# Mutating a nanobody against the cyclin-dependent kinases regulatory subunit

Our target was the cyclin-dependent kinases regulatory subunit from Bilateria.

Target sequence: MSKDIYYSDKYYDEQFEYRHVVLPKELVKMVPKTHLMTEAEWRSIGVQQSRGWIHYMIHKPEPHILLFRRPKTD

Starting nanobody, numbered sequentially rather than by an antibody scheme: QVQLQESGGGLVQAGGSLRLSCAASAALSGFANMGWYRQAPGKERAAAAAAIVGFGGGAADSVKGRFTISRDNAKNTVYLQMNSLKPEDTAVYYCAAVELTPSGRQYWGQGTQVTVSS

The two are predicted to dock like this:
Amino acid sequence: MSKDIYYSDKYYDEQFEYRHVVLPKELVKMVPKTHLMTEAEWRSIGVQQSRGWIHYMIHKPEPHILLFRRPKTD
Amino acid sequence: QVQLQESGGGLVQAGGSLRLSCAASAALSGFANMGWYRQAPGKERAAAAAAIVGFGGGAADSVKGRFTISRDNAKNTVYLQMNSLKPEDTAVYYCAAVELTPSGRQYWGQGTQVTVSS
């Protein structure tokens, strides 16, 4: 079944760590087109990751790819 | 096999400006967090190096207000406008990008030297 959610390795700038999460295309309809998701919203789609990740940008060409960042930890 | 190629580096006096270019061999929409990195003389480039400025929005304090990133999607090119340059900005500047695939592969250019004289 094509229900796998893929989580990228992390990448960085001076302030944030980043990752992207690739949803199965079947779930793309659950992704809001006009607002960035809250933690509760992206957890309800099935994304499982530690706290603090912020959905910070909509990737319009492929909206099933979710772009996350959070402040760097020590 | 994505290729990134920087250009526009050189020698400039303190207070001057340079514009760097990064030409990608593929459409920019396929990448996350395209950004600019630098390696100062005598420093090692760490595997988890942080971008000094990028489209992700986190910029190094040392360059805020002086460096601006931009892009031309039709030319598959990213730019770094560097203003009010300081000797401390002397470094090899690299363009890098993370491919928006499950693997998340990161690609690096070969680098371009920027030297800022006092």

Every structure and every effect described here came from computational prediction, and none was measured.

## Asn33→Leu/Ile52→Ala/Gly58→Thr

In the starting binder, Asn33 lay against target Tyr11 and Tyr18 and hydrogen-bonded to Tyr56. Binder Ile52 had no stable partner, and the Gly58 backbone bonded to target Asp13. Modelled in complex, the design with all three mutations was seemingly a stronger binder, and it became the parent.

The pose shifted. Leu33 kept the aromatic packing without the hydrogen bond, and Ala52 grazed target Tyr56. Thr58 added a side-chain bond to target Asp13 and touched Phe16, while binder Tyr37 bonded to the target's Tyr12 backbone. A hydroxyl suits a carboxylate, but we could not credit any one mutation.

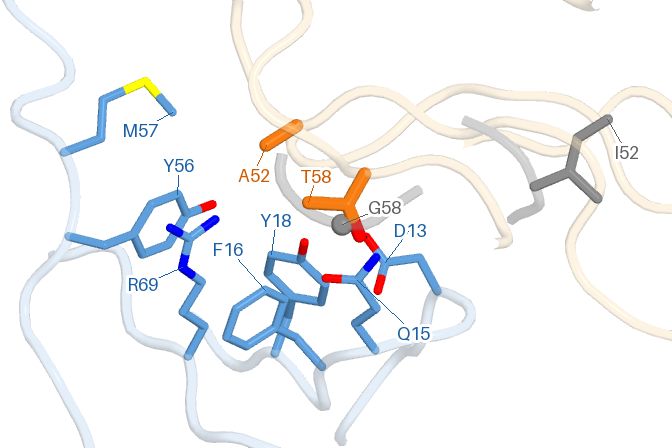
Gly58→Thr and Ile52→Ala near target Asp13, Phe16 and Tyr56, with old side chains gray, new ones orange and target residues blue. Each close-up shows one of several predicted models, with close polar atoms joined by dashes; the text counts only contacts that most of the models share.

## Thr101→Trp

In CDR3, Thr101 bonded through its backbone to target His20. With tryptophan there, the binder was predicted to hold the target far less firmly than the parent.

Trp101 rested on target Val22, the His20 bond passed to binder Leu100, and binder Pro102 left target Tyr6. The large ring probably displaced the loop.

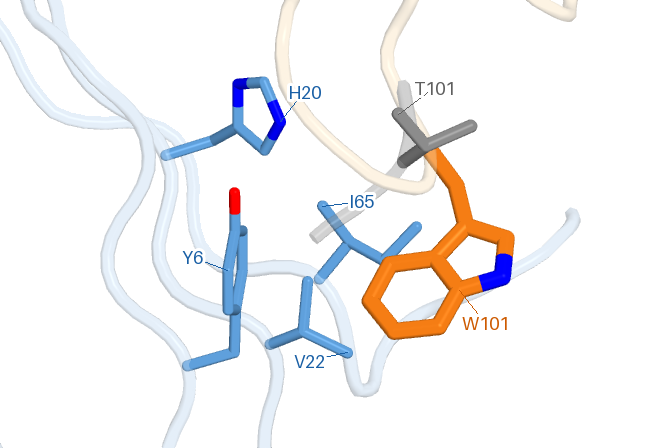
Thr101→Trp beside target Tyr6, His20 and Val22.

## Gly57→Tyr

Gly57, in CDR2, only brushed target Asp13 and Tyr18. In the prediction, tyrosine here appeared to compromise binding.

The ring found no lasting partner. It may have disturbed the loop's shape, though the contacts explained little.

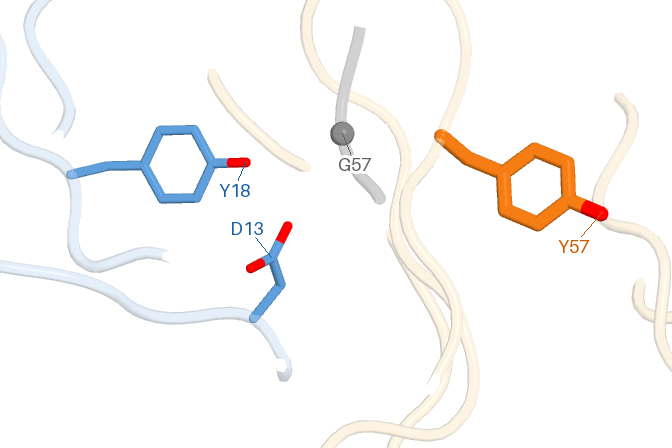
Gly57→Tyr with target Asp13 and Tyr18.

## Val53→Leu/Phe55→Gly/Gly57→Pro/Pro102→Arg

Binder Val53 and Phe55 made no consistent contact, Gly57 skimmed the target, and Pro102 sat on target Tyr6. Carrying these mutations, the design was improved in predicted binding and replaced the parent.

Leu53 made a backbone hydrogen bond to target Tyr56 and packed against His59, while binder Ala52 settled onto target Tyr18. Gly55 made only light contact, and Pro57 none that persisted. Arg102 spanned target Tyr6 and Val22. A reseated CDR2, arginine's longer reach, or both may have outweighed losses such as Thr58's contact with target Phe16.

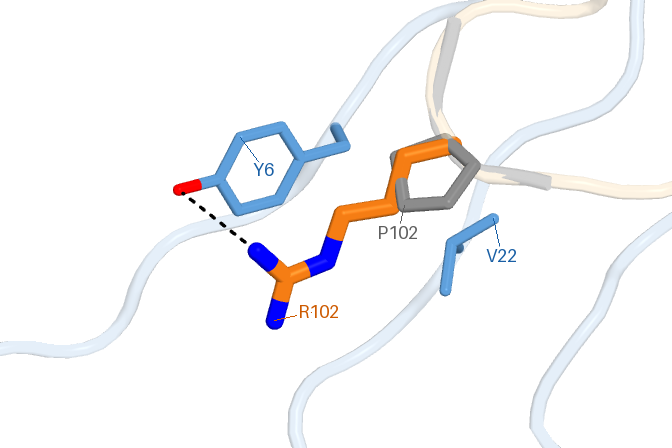
Pro102→Arg beside target Tyr6 and Val22.

## Arg102→Lys

Next, the arginine lying across target Tyr6 and Val22 became lysine. The modelled binder appeared to bind about as tightly, and the parent stayed.

Lys102 touched the same residues, suggesting that a long, positively charged side chain served here without needing arginine's guanidinium group.

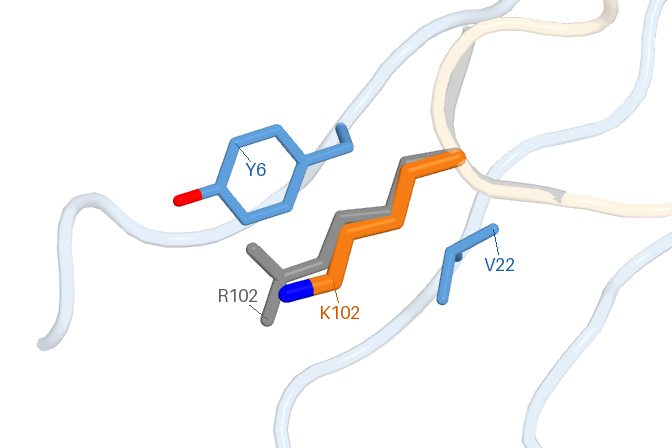
Arg102→Lys beside target Tyr6 and Val22.

## Gly54→Val/Gly55→Arg/Thr58→Lys

Both CDR2 glycines lay lightly against the target around Tyr56, while binder Thr58 bonded to target Asp13 and packed against it and Gln15. With these mutations in place, predicted binding fell sharply.

The pose moved, and Arg55 formed a salt bridge with target Asp13, but Val54 and Lys58 found no steady partners, and framework contacts from Tyr37 and Ala47 vanished. Apparently the new charge pair could not repay those losses.

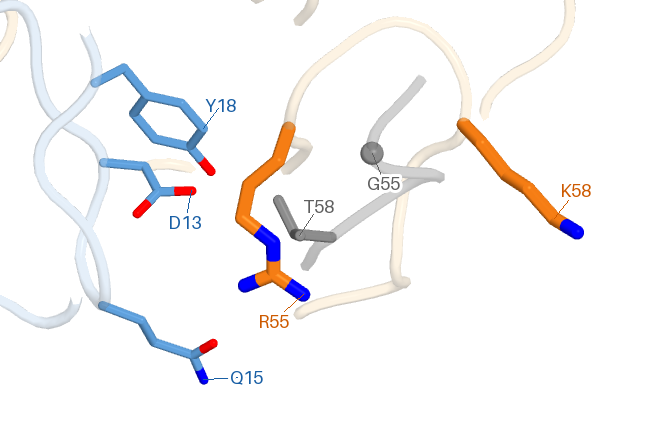
Gly55→Arg and Thr58→Lys near target Asp13 and Gln15, with the old binder laid onto the new pose.

## Ala52→Trp/Glu99→Gln/Gly104→Leu

Binder Ala52 nestled against target Tyr18, while Glu99 and Gly104 in CDR3 just reached target His20. Modelled with the target, this design was seemingly a much weaker binder.

No reliable pose emerged. Tryptophan may have crowded the space that alanine occupied, but we had no contacts to confirm that.

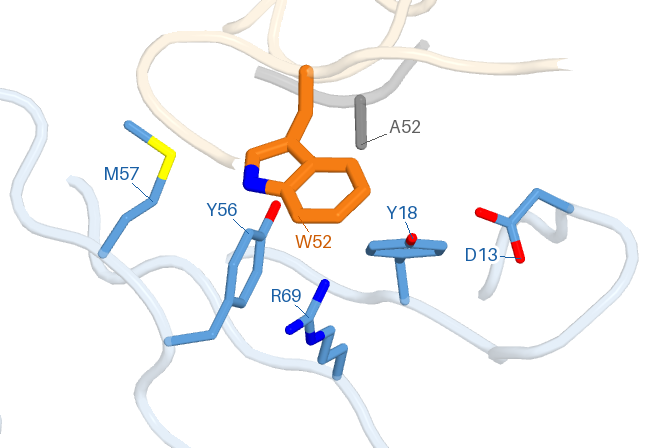
Ala52→Trp with target Asp13, Tyr18 and Tyr56.

## Leu33→Tyr/Leu53→Ile/Leu100→Trp/Arg102→Leu

In the parent, Leu33 touched target Tyr11, Leu53 engaged target Tyr56 and His59, and Arg102 covered target Tyr6 and Val22. Leu100 sat among target His20, His59 and Ile65. With all four replaced, the binder was expected to hold the target much less firmly.

The complex could not be placed with confidence. Aromatic bulk at already packed sites was a plausible cause, though not an isolated one.

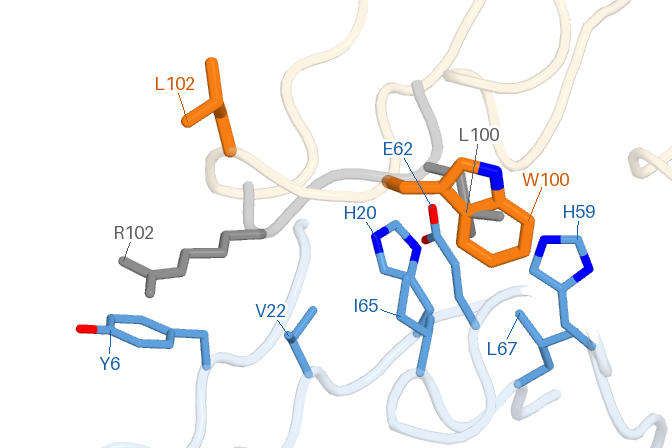
Leu100→Trp and Arg102→Leu with target Tyr6, His20, Val22, His59 and Ile65.

## Leu100→His/Arg102→Leu/Gly104→His

This design changed only CDR3: Leu100 in its niche by target Ile65, Arg102 over target Tyr6 and Val22, and Gly104, which skirted target Ser8 and His20. By computation, the mutations appeared to compromise binding severely.

Again the pose was uncertain. Polar histidine may be a poor substitute for leucine's hydrophobic packing, but the other changes could equally have mattered.

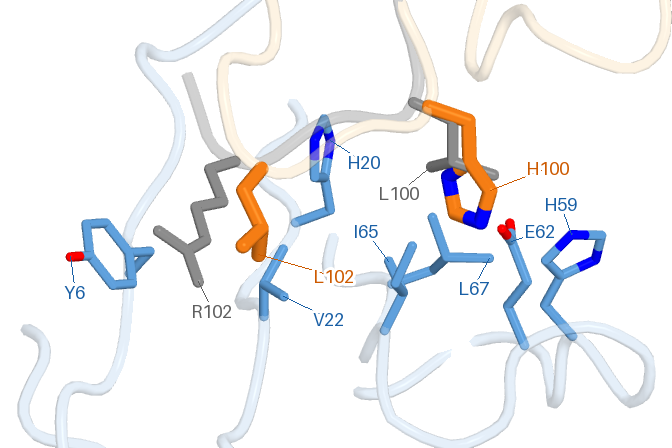
Leu100→His and Arg102→Leu near target Tyr6, His20 and Ile65, with the variant laid onto the parent's pose.

## Ala52→Ile/Leu53→Val/Gly55→Phe/Thr58→Ser

Here three CDR2 residues facing target Tyr18, Tyr56 and His59 reverted to their starting identities, and Thr58, the partner of target Asp13, lost its methyl group. Relative to the parent, the design was greatly impaired in predicted binding.

In a shifted pose, none of the reverted residues held a contact, and Ser58 merely grazed target Gln15. Keeping a hydroxyl was apparently not enough to seat this loop.

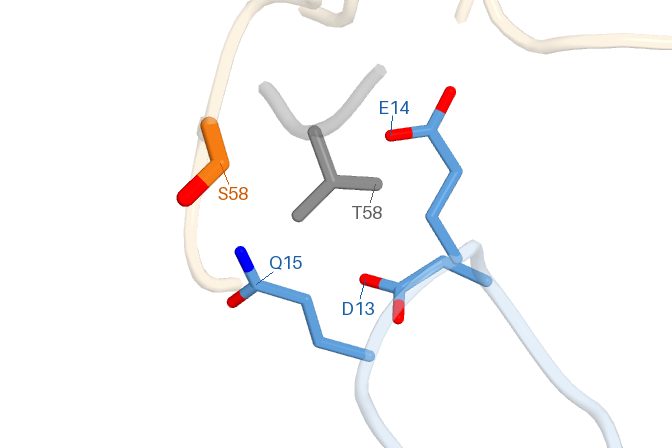
Thr58→Ser beside target Asp13, Glu14 and Gln15.

## Leu33→Phe/Ala52→Ile/Leu53→Gln

Binder Leu33 and Ala52 leaned on target Tyr11 and Tyr18 respectively, and Leu53 met target Tyr56 and His59. With these mutations, the modelled binder appeared to bind far less tightly.

Phe33 spread over target Tyr11, Tyr12, Asp13 and Tyr18. Yet Ile52 disengaged, and Gln53, though against target Tyr18 and Tyr56, lost the backbone bond. The CDR2 losses probably outweighed the wider packing.

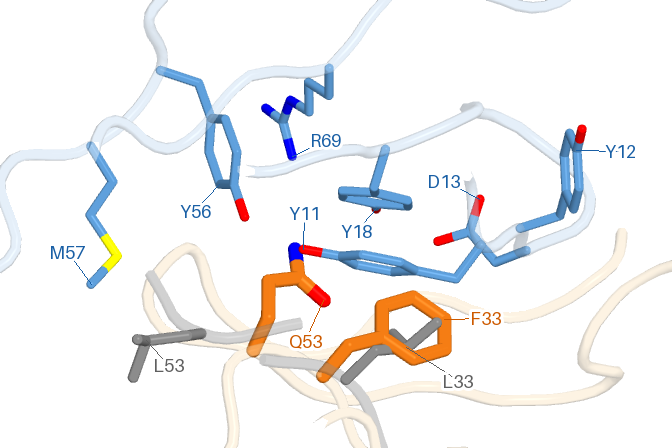
Leu33→Phe and Leu53→Gln among target Tyr11, Tyr12, Tyr18 and Tyr56.

## Leu53→Phe/Gly55→Val/Thr58→Ala/Glu99→Gln

Leu53 and Thr58 hydrogen-bonded CDR2 to target Tyr56 and Asp13, whereas binder Gly55 and Glu99 were peripheral. With the four mutations in place, computed binding dropped steeply.

Neither Phe53 nor Ala58 kept a stable contact, and Val55 and Gln99 remained marginal. Alanine has no hydroxyl to offer the aspartate, and losing both attachments likely loosened the loop.

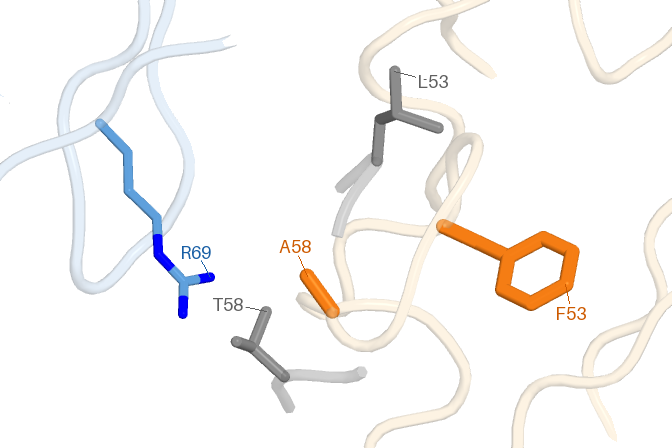
Thr58→Ala and Leu53→Phe with target Arg69, the old binder laid onto the new pose.

## Gly54→Asp/Ala59→Val/Val98→Gly/Ser103→Arg

Binder Gly54 and Ala59 hardly met the target. Val98 packed against target Tyr11, and Ser103 paired backbone to backbone with target Asp9. The modelled design was seemingly a far weaker binder.

It gave no trustworthy pose, so the cause stayed open. Stripping away the valine side chain may have removed useful hydrophobic contact with the tyrosine.

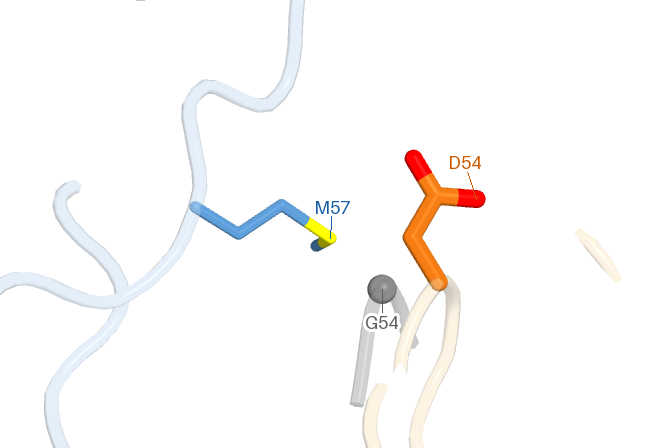
Gly54→Asp near target Met57.

## Leu33→Met

In CDR1, Leu33 rested on target Tyr11. With methionine, the binder was predicted to hold the target about as firmly, so leucine stayed.

Flexible Met33 also reached target Tyr12, Asp13 and Tyr18, while binder Ala47 lost target Asp13. Either hydrophobic chain seemed adequate, and touching more residues brought no clear gain.

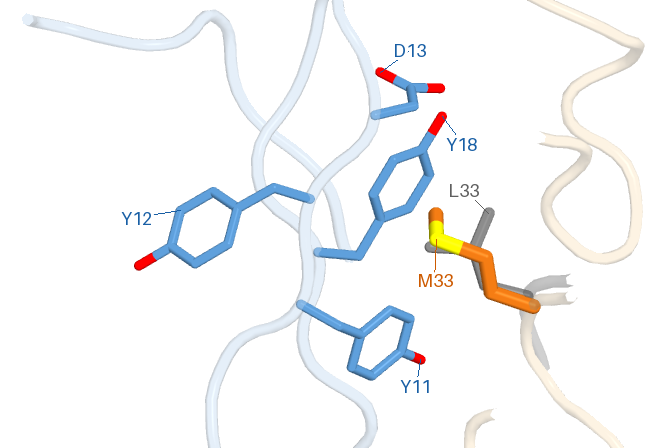
Leu33→Met among target Tyr11, Tyr12, Asp13 and Tyr18.

## Ala52→Phe/Leu53→Val/Thr58→Gly/Arg102→Pro

These CDR2 residues engaged target Tyr18, Tyr56, His59, Asp13 and Gln15, while Arg102 lay on target Tyr6 and Val22. In the prediction, the mutations appeared to compromise binding heavily.

No dependable pose was available to explain why. Changing contact residues in both loops at once may have left too little support.

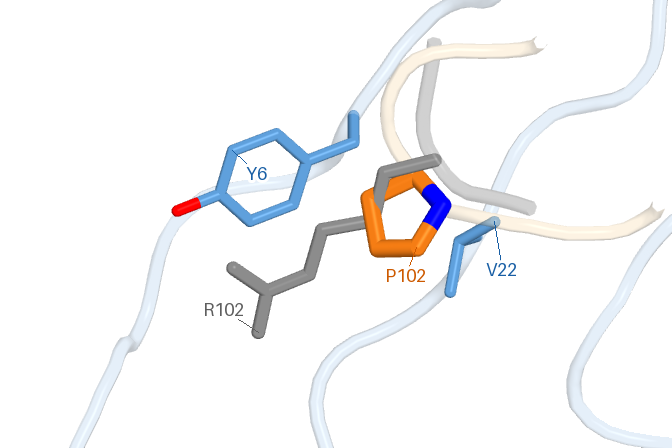
Arg102→Pro with target Tyr6 and Val22.

## Gln106→Arg

Gln106, late in CDR3, had no regular contact with the target. Carrying arginine, the design was improved in predicted binding and became the parent.

Arg106 only brushed target Tyr11. Elsewhere, binder Leu33, Ala50 and Leu53 gained packing with target Tyr12, Asp13 and Met57 respectively, while framework Tyr37 and Ala47 lost contacts. The effect may have been indirect, perhaps through attraction to the target's acidic loop, since arginine's own contact did not explain it.

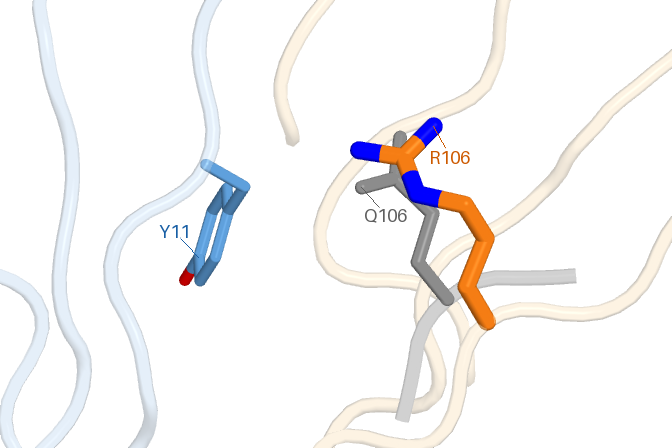
Gln106→Arg near target Tyr11.

## Leu28→Ile/Ala52→Ile/Leu53→Val/Thr58→Ser

In this parent, Leu28 had no steady partner, Ala52 touched target Tyr18, and Leu53 engaged target Tyr56, Met57 and His59. Thr58 lay along target Asp13 to Gln15, bonding to the Glu14 backbone. With these mutations, the modelled binder appeared to bind much less tightly.

Ile28 stayed idle and Ile52 kept target Tyr18. Val53 retained the backbone bond but traded target Met57 and His59 for Leu67, and Ser58 kept only packing on target Asp13. The shorter side chains at 53 and 58 plausibly fitted less snugly.

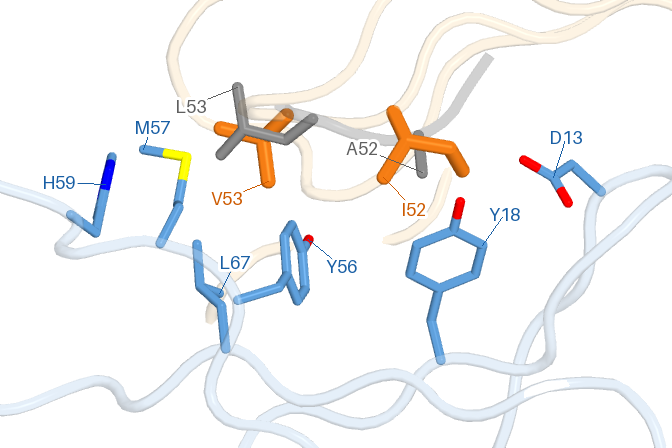
Leu53→Val and Ala52→Ile among target Tyr18, Tyr56, Met57, His59 and Leu67.

## Asn33→Leu/Ile52→Ala/Val53→Leu/Phe55→Gly/Gly57→Pro/Gly58→Thr/Pro102→Arg/Gln106→Arg

The best design overall was the parent that acquired Arg106, carrying these eight mutations. It was predicted to bind far better than the starting nanobody, with a confidently modelled interface.

Final sequence: QVQLQESGGGLVQAGGSLRLSCAASAALSGFALMGWYRQAPGKERAAAAAAALGGGPTAADSVKGRFTISRDNAKNTVYLQMNSLKPEDTAVYYCAAVELTRSGRRYWGQGTQVTVSS

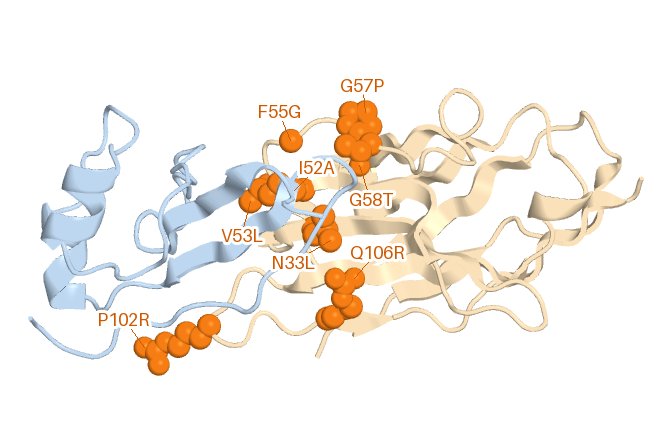
The final complex, with the target pale blue, the binder pale orange and side chains that differ from the start as orange spheres.

So what did this target want? In CDR2, the predictions favored a small Ala52 against target Tyr18, a leucine at 53 reaching target Met57 and His59 with its backbone bonded to Tyr56, and Thr58 offering both hydroxyl and methyl to the target's loop from Asp13 to Gln15. These positions never changed alone, so the evidence supported them as a set.

Around target Tyr11, the favored binder residues were nonpolar: Ala32, Val98, and leucine or methionine at 33. In CDR3, Leu100 sat among target His20, His59 and Ile65, with the Thr101 backbone bonded to that same His20. The predictions also favored arginine or lysine at 102, across target Tyr6 and Val22, and arginine at 106.

They argued most directly against tryptophan at 101 and tyrosine at 57, and also against combinations that enlarged Ala52 or replaced Leu53, Thr58 or Leu100. A new salt bridge or a broader aromatic contact did not rescue predicted binding when established attachments were lost along the way.